# Designing a minibinder for an archaeal Aha1-like domain

The target, an Activator of Hsp90 ATPase homologue 1/2-like C-terminal domain-containing protein from a Euryarchaeota archaeon: MEENILKEVARERRLTKIIDSPPDKVFNAWIDPLQLRAWWGPHDFTSREVMIEPRVGGKFSVEMEDEDGRIFPMRGVFHEFQEPSRLVFTTSVIYDPDGRPLEALNTIIFNGKEGGTEVVWAWKAIDPAPTAIVSVALMGFDKVTTDSLSRLSELMTRVSI

The starting 63-residue binder: DIEEDSKKIVKDIKKIAKKSKNEKLYKEVTEKLDNFDKFKFGQVFEFIELIVEYKDVFIKELE

The site includes the target's helical stretch from Thr131 to Val144, neighbouring strands and loops, and its N-terminal segment. Every structure and outcome here is computed, with nothing measured experimentally.

Each variant mutates the working design, the best binder so far. Initially this is the starting sequence, whose placement on the target is too uncertain to assign contacts.

## Helix 3 and the preceding loop

Problem 1. What happens when binder helix 3 takes Val44 to His, Phe45 to Leu and Glu61 to Ala?

Solution. The variant scores level with the start and has no reliable placement.

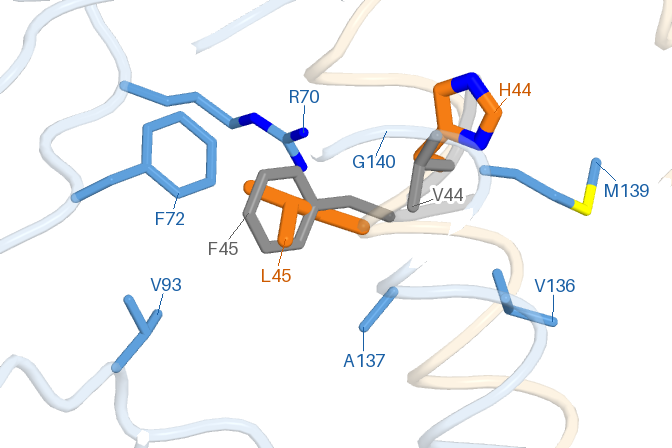
Val44 to His and Phe45 to Leu near target Phe72, Val93 and Met139, with old side chains gray, new ones orange and target residues blue. These views use one predicted model apiece and draw its polar contacts as dashes; some don't hold up in repeat predictions, and the text doesn't count them.

Problem 2. How does the binder respond to Phe39 to Leu in the loop, plus Phe41 to Leu and Phe47 to Tyr in helix 3?

Solution. The modelled interaction is essentially unchanged, and docking remains uncertain.

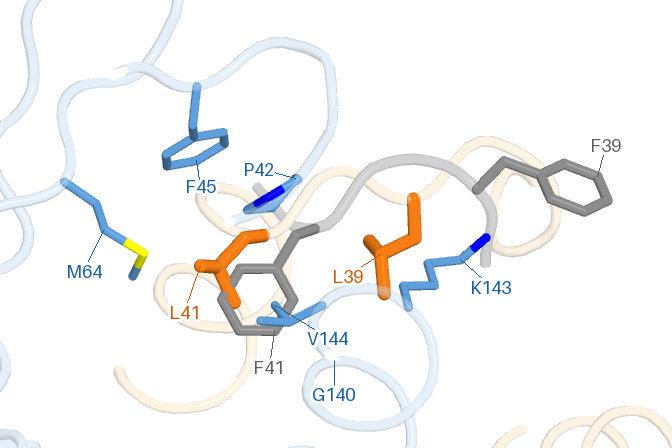
Phe41 to Leu and Phe39 to Leu near target Pro42, Phe45 and Lys143.

Problem 3. What follows from Ile9 to Ser in helix 1, Val44 to Tyr in helix 3 and Glu63 to Ala at the binder's tip?

Solution. Little effect on affinity is expected. No dependable interface emerges.

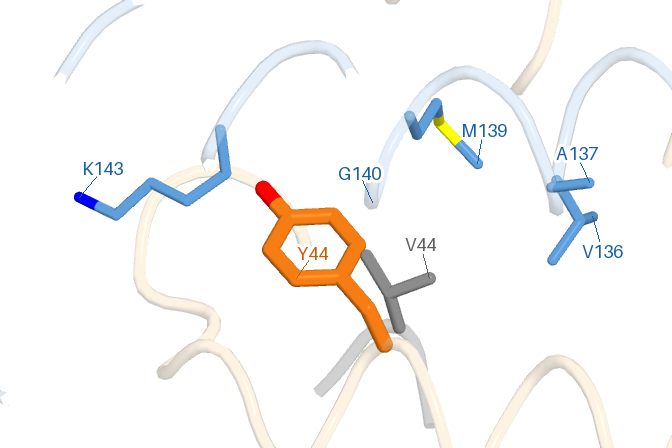
Val44 to Tyr near target Val136 and Met139.

Problem 4. What about Phe45 to Met and Val52 to Gly, both in binder helix 3?

Solution. The pair scores about the same, with the binder's position unresolved.

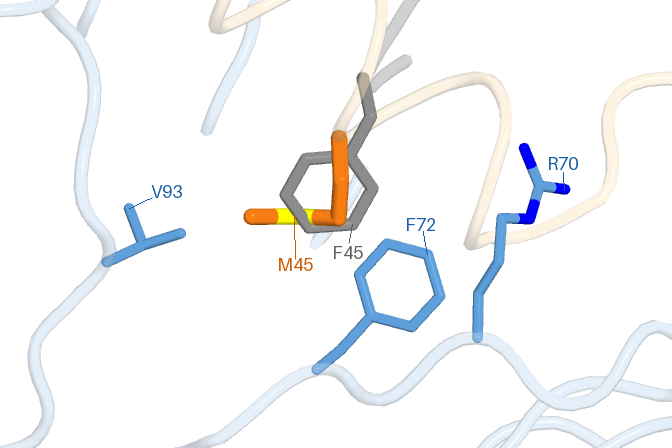
Phe45 to Met near target Arg70, Phe72 and Val93.

## Helices 1 and 3

Problem 5. How do Ser6 to Ala and Lys8 to Leu in binder helix 1 fare?

Solution. They are expected neither to help nor to hurt, and contacts still cannot be assigned.

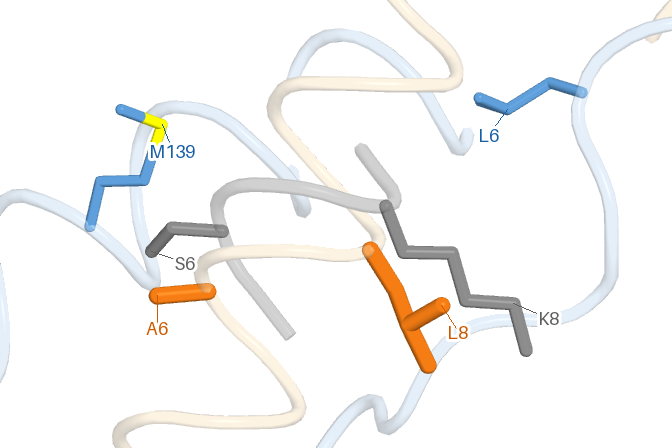
Ser6 to Ala and Lys8 to Leu near target Leu6 and Met139.

Problem 6. What comes of Glu49 to Gln and Leu62 to Ile in binder helix 3, with terminal Glu63 to Gln?

Solution. Predicted stability hardly moves. The binder can now be placed, but Ile62 only grazes target Asn4 and Lys7, and neither glutamine holds a contact.

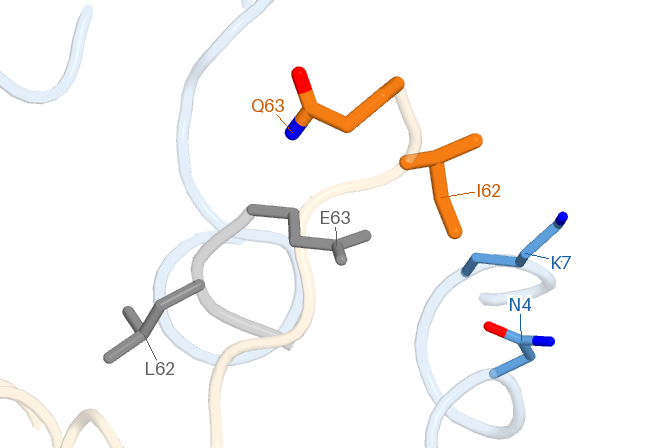
Leu62 to Ile and Glu63 to Gln near target Asn4 and Lys7, with the old binder overlaid on the new pose.

Problem 7. What do Asp5 to Gly and Ile9 to Met in binder helix 1 do alongside Phe47 to Ile in helix 3?

Solution. The variant scores much like the start, without a settled placement. The starting sequence remains the working design.

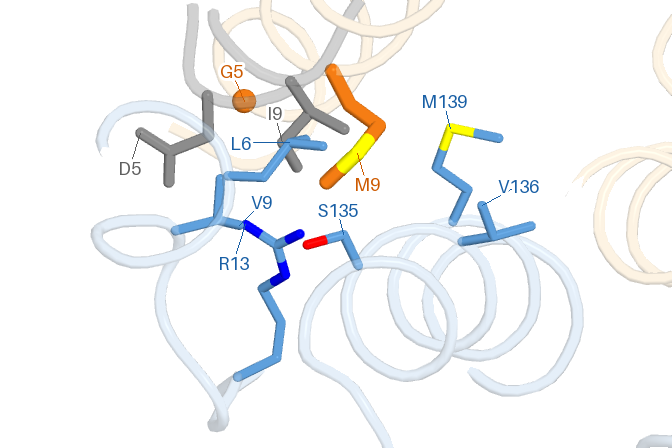
Ile9 to Met and Asp5 to Gly near target Arg13, Val136 and Met139.

Problem 8. What results from Phe45 to Trp and Ile48 to Leu, a turn apart in binder helix 3?

Solution. The modelled interaction gets stronger, and this becomes the working design. Trp45 rests on target Phe72, Val93 and Tyr95, and Leu48 on Tyr95, Val136 and Ala137. The larger ring and reshaped aliphatic side chain probably fit this hydrophobic patch together, though their contributions cannot be separated.

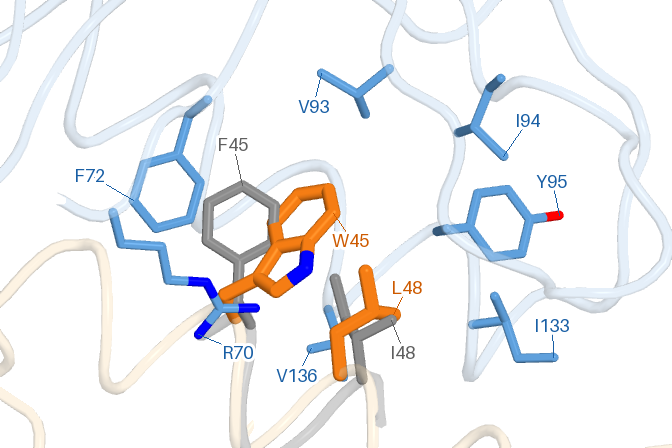
Ile48 to Leu and Phe45 to Trp near target Phe72, Val93, Tyr95 and Val136.

Problem 9. Binder Lys19 in helix 1 brushes target Glu2, while Lys55 in helix 3 forms a salt bridge with target Asp98. What do Lys19 to Arg and Lys55 to Asn do?

Solution. They are predicted to stabilize the complex and are kept. Arg19 skims target Glu2 and Ile5; Asn55 loses the bridge and skims Pro130 and Ile133. These light contacts explain little. Shifts elsewhere may matter, including a new hydrogen bond from binder Asp12 to the backbone of target Leu6.

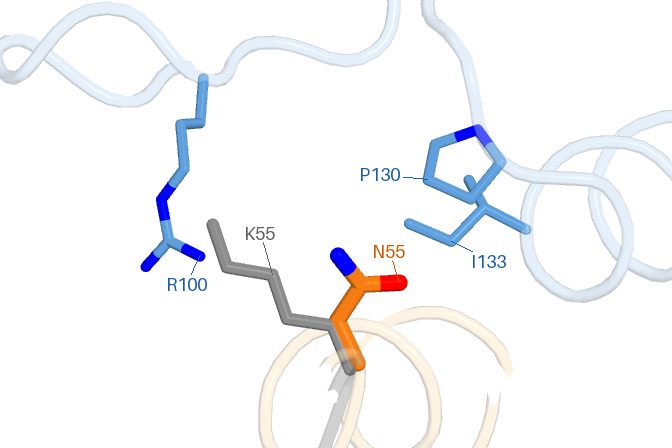
Lys55 to Asn near target Pro130 and Ile133, with the old binder overlaid on the new pose.

Problem 10. Binder Ser6 in helix 1 just reaches target Met139. What does Ser6 to His do?

Solution. This lone mutation is expected to enhance affinity and carries forward. His6 lies against target Met139 and Asp142, hydrogen bonding to the latter. Its ring likely supplies both reach and packing surface that serine lacks.

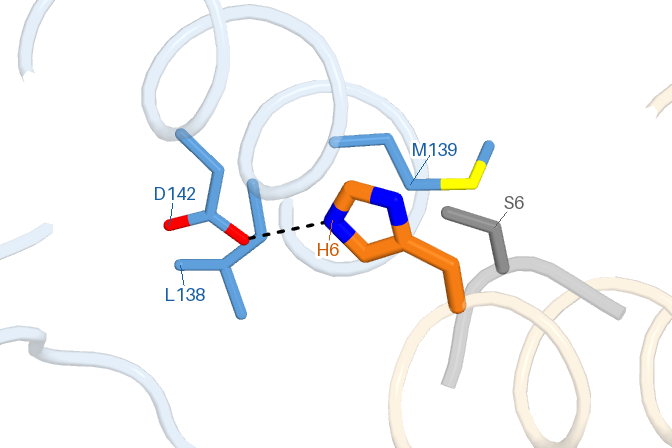
Ser6 to His near target Met139 and Asp142.

Problem 11. In binder helix 3, Glu46 pairs with target Arg70, Leu48 contacts Ile94, Ile133, Val136 and Ala137, and Leu62 contacts Ile5 and Leu6. What follows from Glu46 to Arg, Leu48 to Ala and Leu62 to Lys?

Solution. The modelled interaction gets much weaker, so the variant is dropped. The binder shifts: Arg46 sits near the like-charged target Arg70, Ala48 makes only glancing contacts, and Lys62 scarcely reaches target Asn4. Repulsion and lost hydrophobic packing could both contribute.

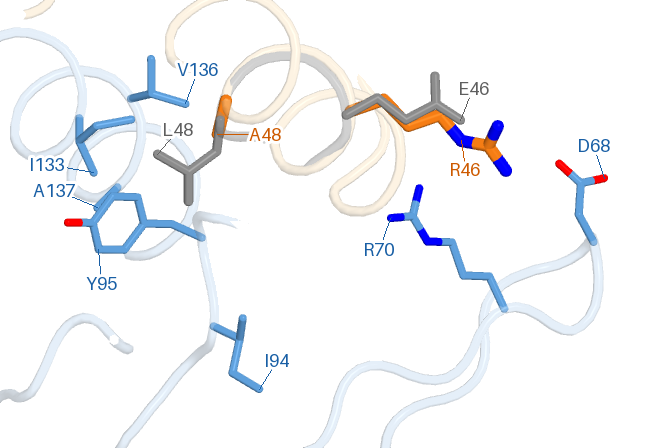
Leu48 to Ala and Glu46 to Arg near target Arg70, Ile133 and Val136.

Problem 12. In binder helix 3, Phe47 covers target Val136 and Met139, and Leu62 meets Ile5 and Leu6. How do Phe47 to Tyr and Leu62 to Phe fare?

Solution. They score far below the working design and are discarded. Tyr47 retains only target Val136, while Phe62 meets Leu6, Lys7 and Thr131. Binder Asp12 loses its hydrogen bond, as it also does in the preceding variant. The added hydroxyl may suit this nonpolar surface poorly, or Phe62 may disturb the target's N-terminal segment.

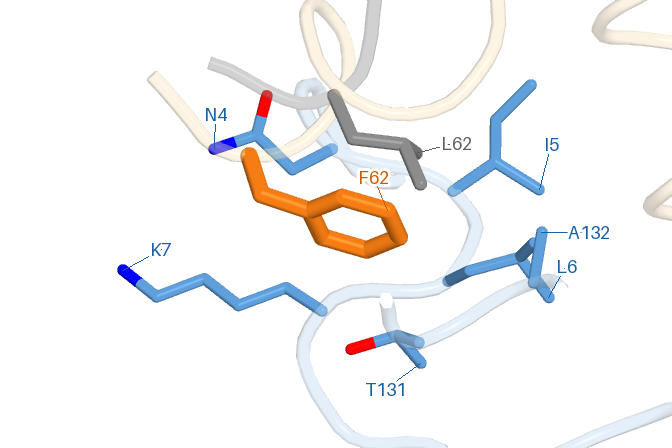
Leu62 to Phe near target Leu6, Lys7 and Thr131.

## The loop and its flanking helices

Problem 13. Binder Lys8 in helix 1 has no lasting target contact. In the loop, Phe36 touches target Met139 and Lys40 pairs with target Glu67. What about Lys8 to Phe, Phe36 to Ile and Lys40 to Ala?

Solution. Expected affinity is about the same, and the working design stays. Phe8 grazes target Val9, Ile36 keeps Met139, and Ala40 loses the salt bridge, which may therefore contribute little.

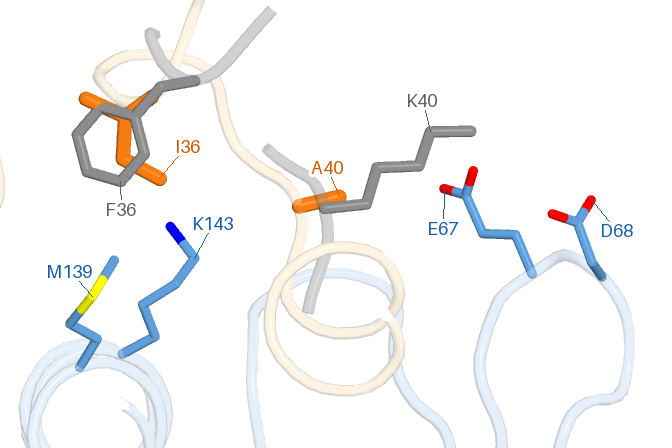
Phe36 to Ile and Lys40 to Ala near target Glu67 and Met139.

Problem 14. Binder Ile51 in helix 3 sits on target Ala132 and Ile133; Lys8 and Glu53 lack steady target partners. What do Lys8 to Arg, Ile51 to Val and Glu53 to Lys do?

Solution. Together they are expected to help and are adopted. Val51 keeps both contacts, while Arg8 and Lys53 gain none. Binder Phe39 now meets target Met139, and Leu48 meets Tyr95. The smaller valine may let the helix settle closer, but no variant isolates it.

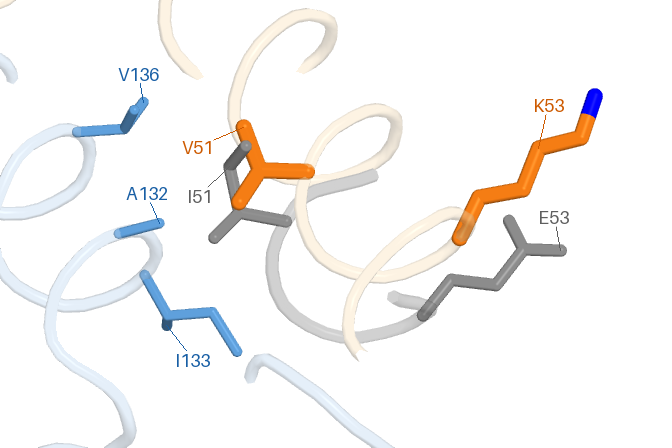
Ile51 to Val and Glu53 to Lys near target Ala132 and Ile133.

Problem 15. Binder Lys11 in helix 1 has no steady target partner, loop Phe39 touches target Met139, and Val52 in helix 3 touches Tyr95 and Ile133. What results from Lys11 to Glu, Phe39 to Ser and Val52 to Gly?

Solution. The variant scores above the working design and replaces it. Glu11 remains unpartnered, Ser39 makes a backbone hydrogen bond with target Lys143, and Gly52 only brushes its former partners. Binder Ile9 and Ile13 gain contact with target Val136, and Val10 with Met139. Removing bulk may let helix 1 approach. Gly52 also appears in variant 4 without predicted benefit, so context may matter.

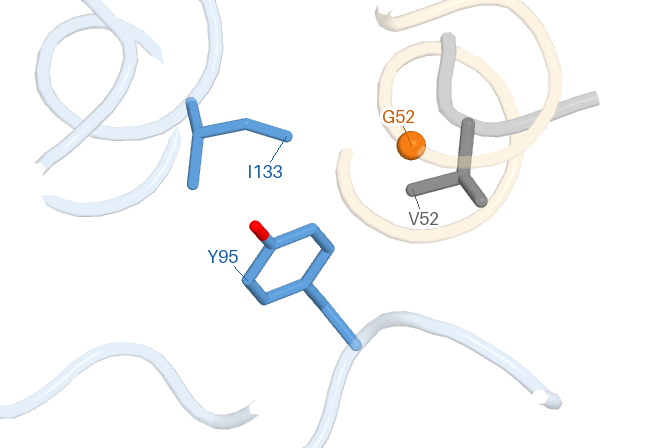
Val52 to Gly near target Tyr95 and Ile133.

Problem 16. Binder Ile2 in helix 1 leans on target Asp142, and Glu46 in helix 3 pairs with target Arg70. What do Ile2 to Thr and Glu46 to Ile do?

Solution. They are predicted to destabilize the complex greatly and are not kept. Thr2 still meets target Asp142, but Ile46 hardly reaches Arg70, and binder Phe41 loses target Phe72. The missing salt bridge is a plausible cause, though Thr2 may contribute.

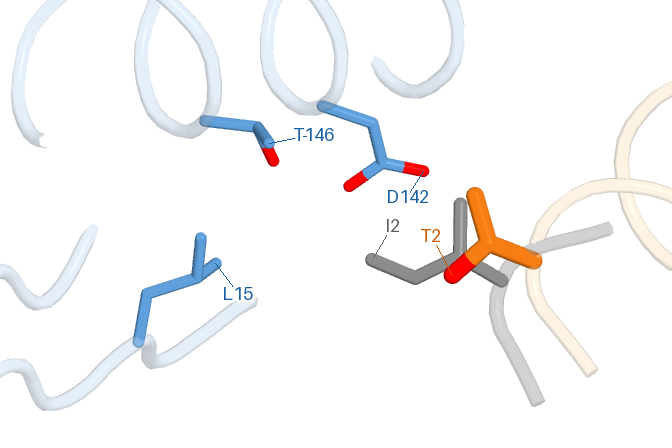
Ile2 to Thr near target Leu15, Asp142 and Thr146.

## The whole interface

Variant 15 is the best design, scoring far above the start with a confidently predicted interface: DIEEDHKRIVEDIKKIAKRSKNEKLYKEVTEKLDNFDKSKFGQVWEFLELVGKYNDVFIKELE

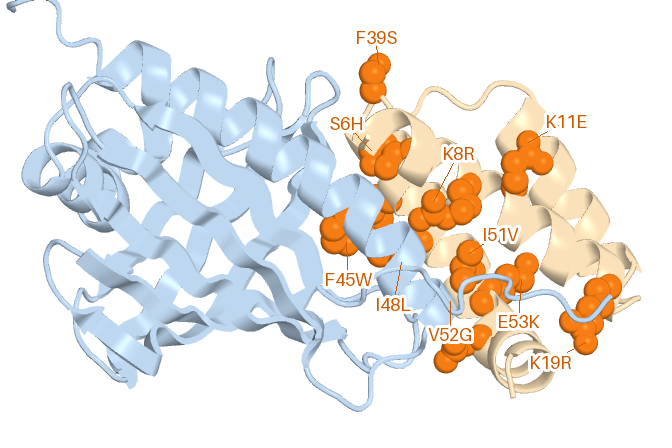
The final complex, target pale blue and binder pale orange, with side chains that differ from the start as orange spheres.

The predictions favor hydrophobic binder side chains along the target helix: Ile9, Ile13, Phe47 and Leu48 around Val136, and Val51 against Ala132 and Ile133. Binder Trp45 covers target Phe72 and Val93, while Phe41 spans a patch including Pro42, Met64 and Val144.

They also favor polar partners around this core: binder His6 for target Asp142, Glu46 and Glu49 for Arg70, Asp5 for Arg13, and Asp12 for the Leu6 backbone. Small residues suit binder positions 39 and 52 in this setting.

On the evidence of combined mutations only, the predictions argue against removing the binder's negative charge at 46, shrinking Leu48, replacing Leu62 with lysine or phenylalanine, or introducing Tyr47 or Thr2.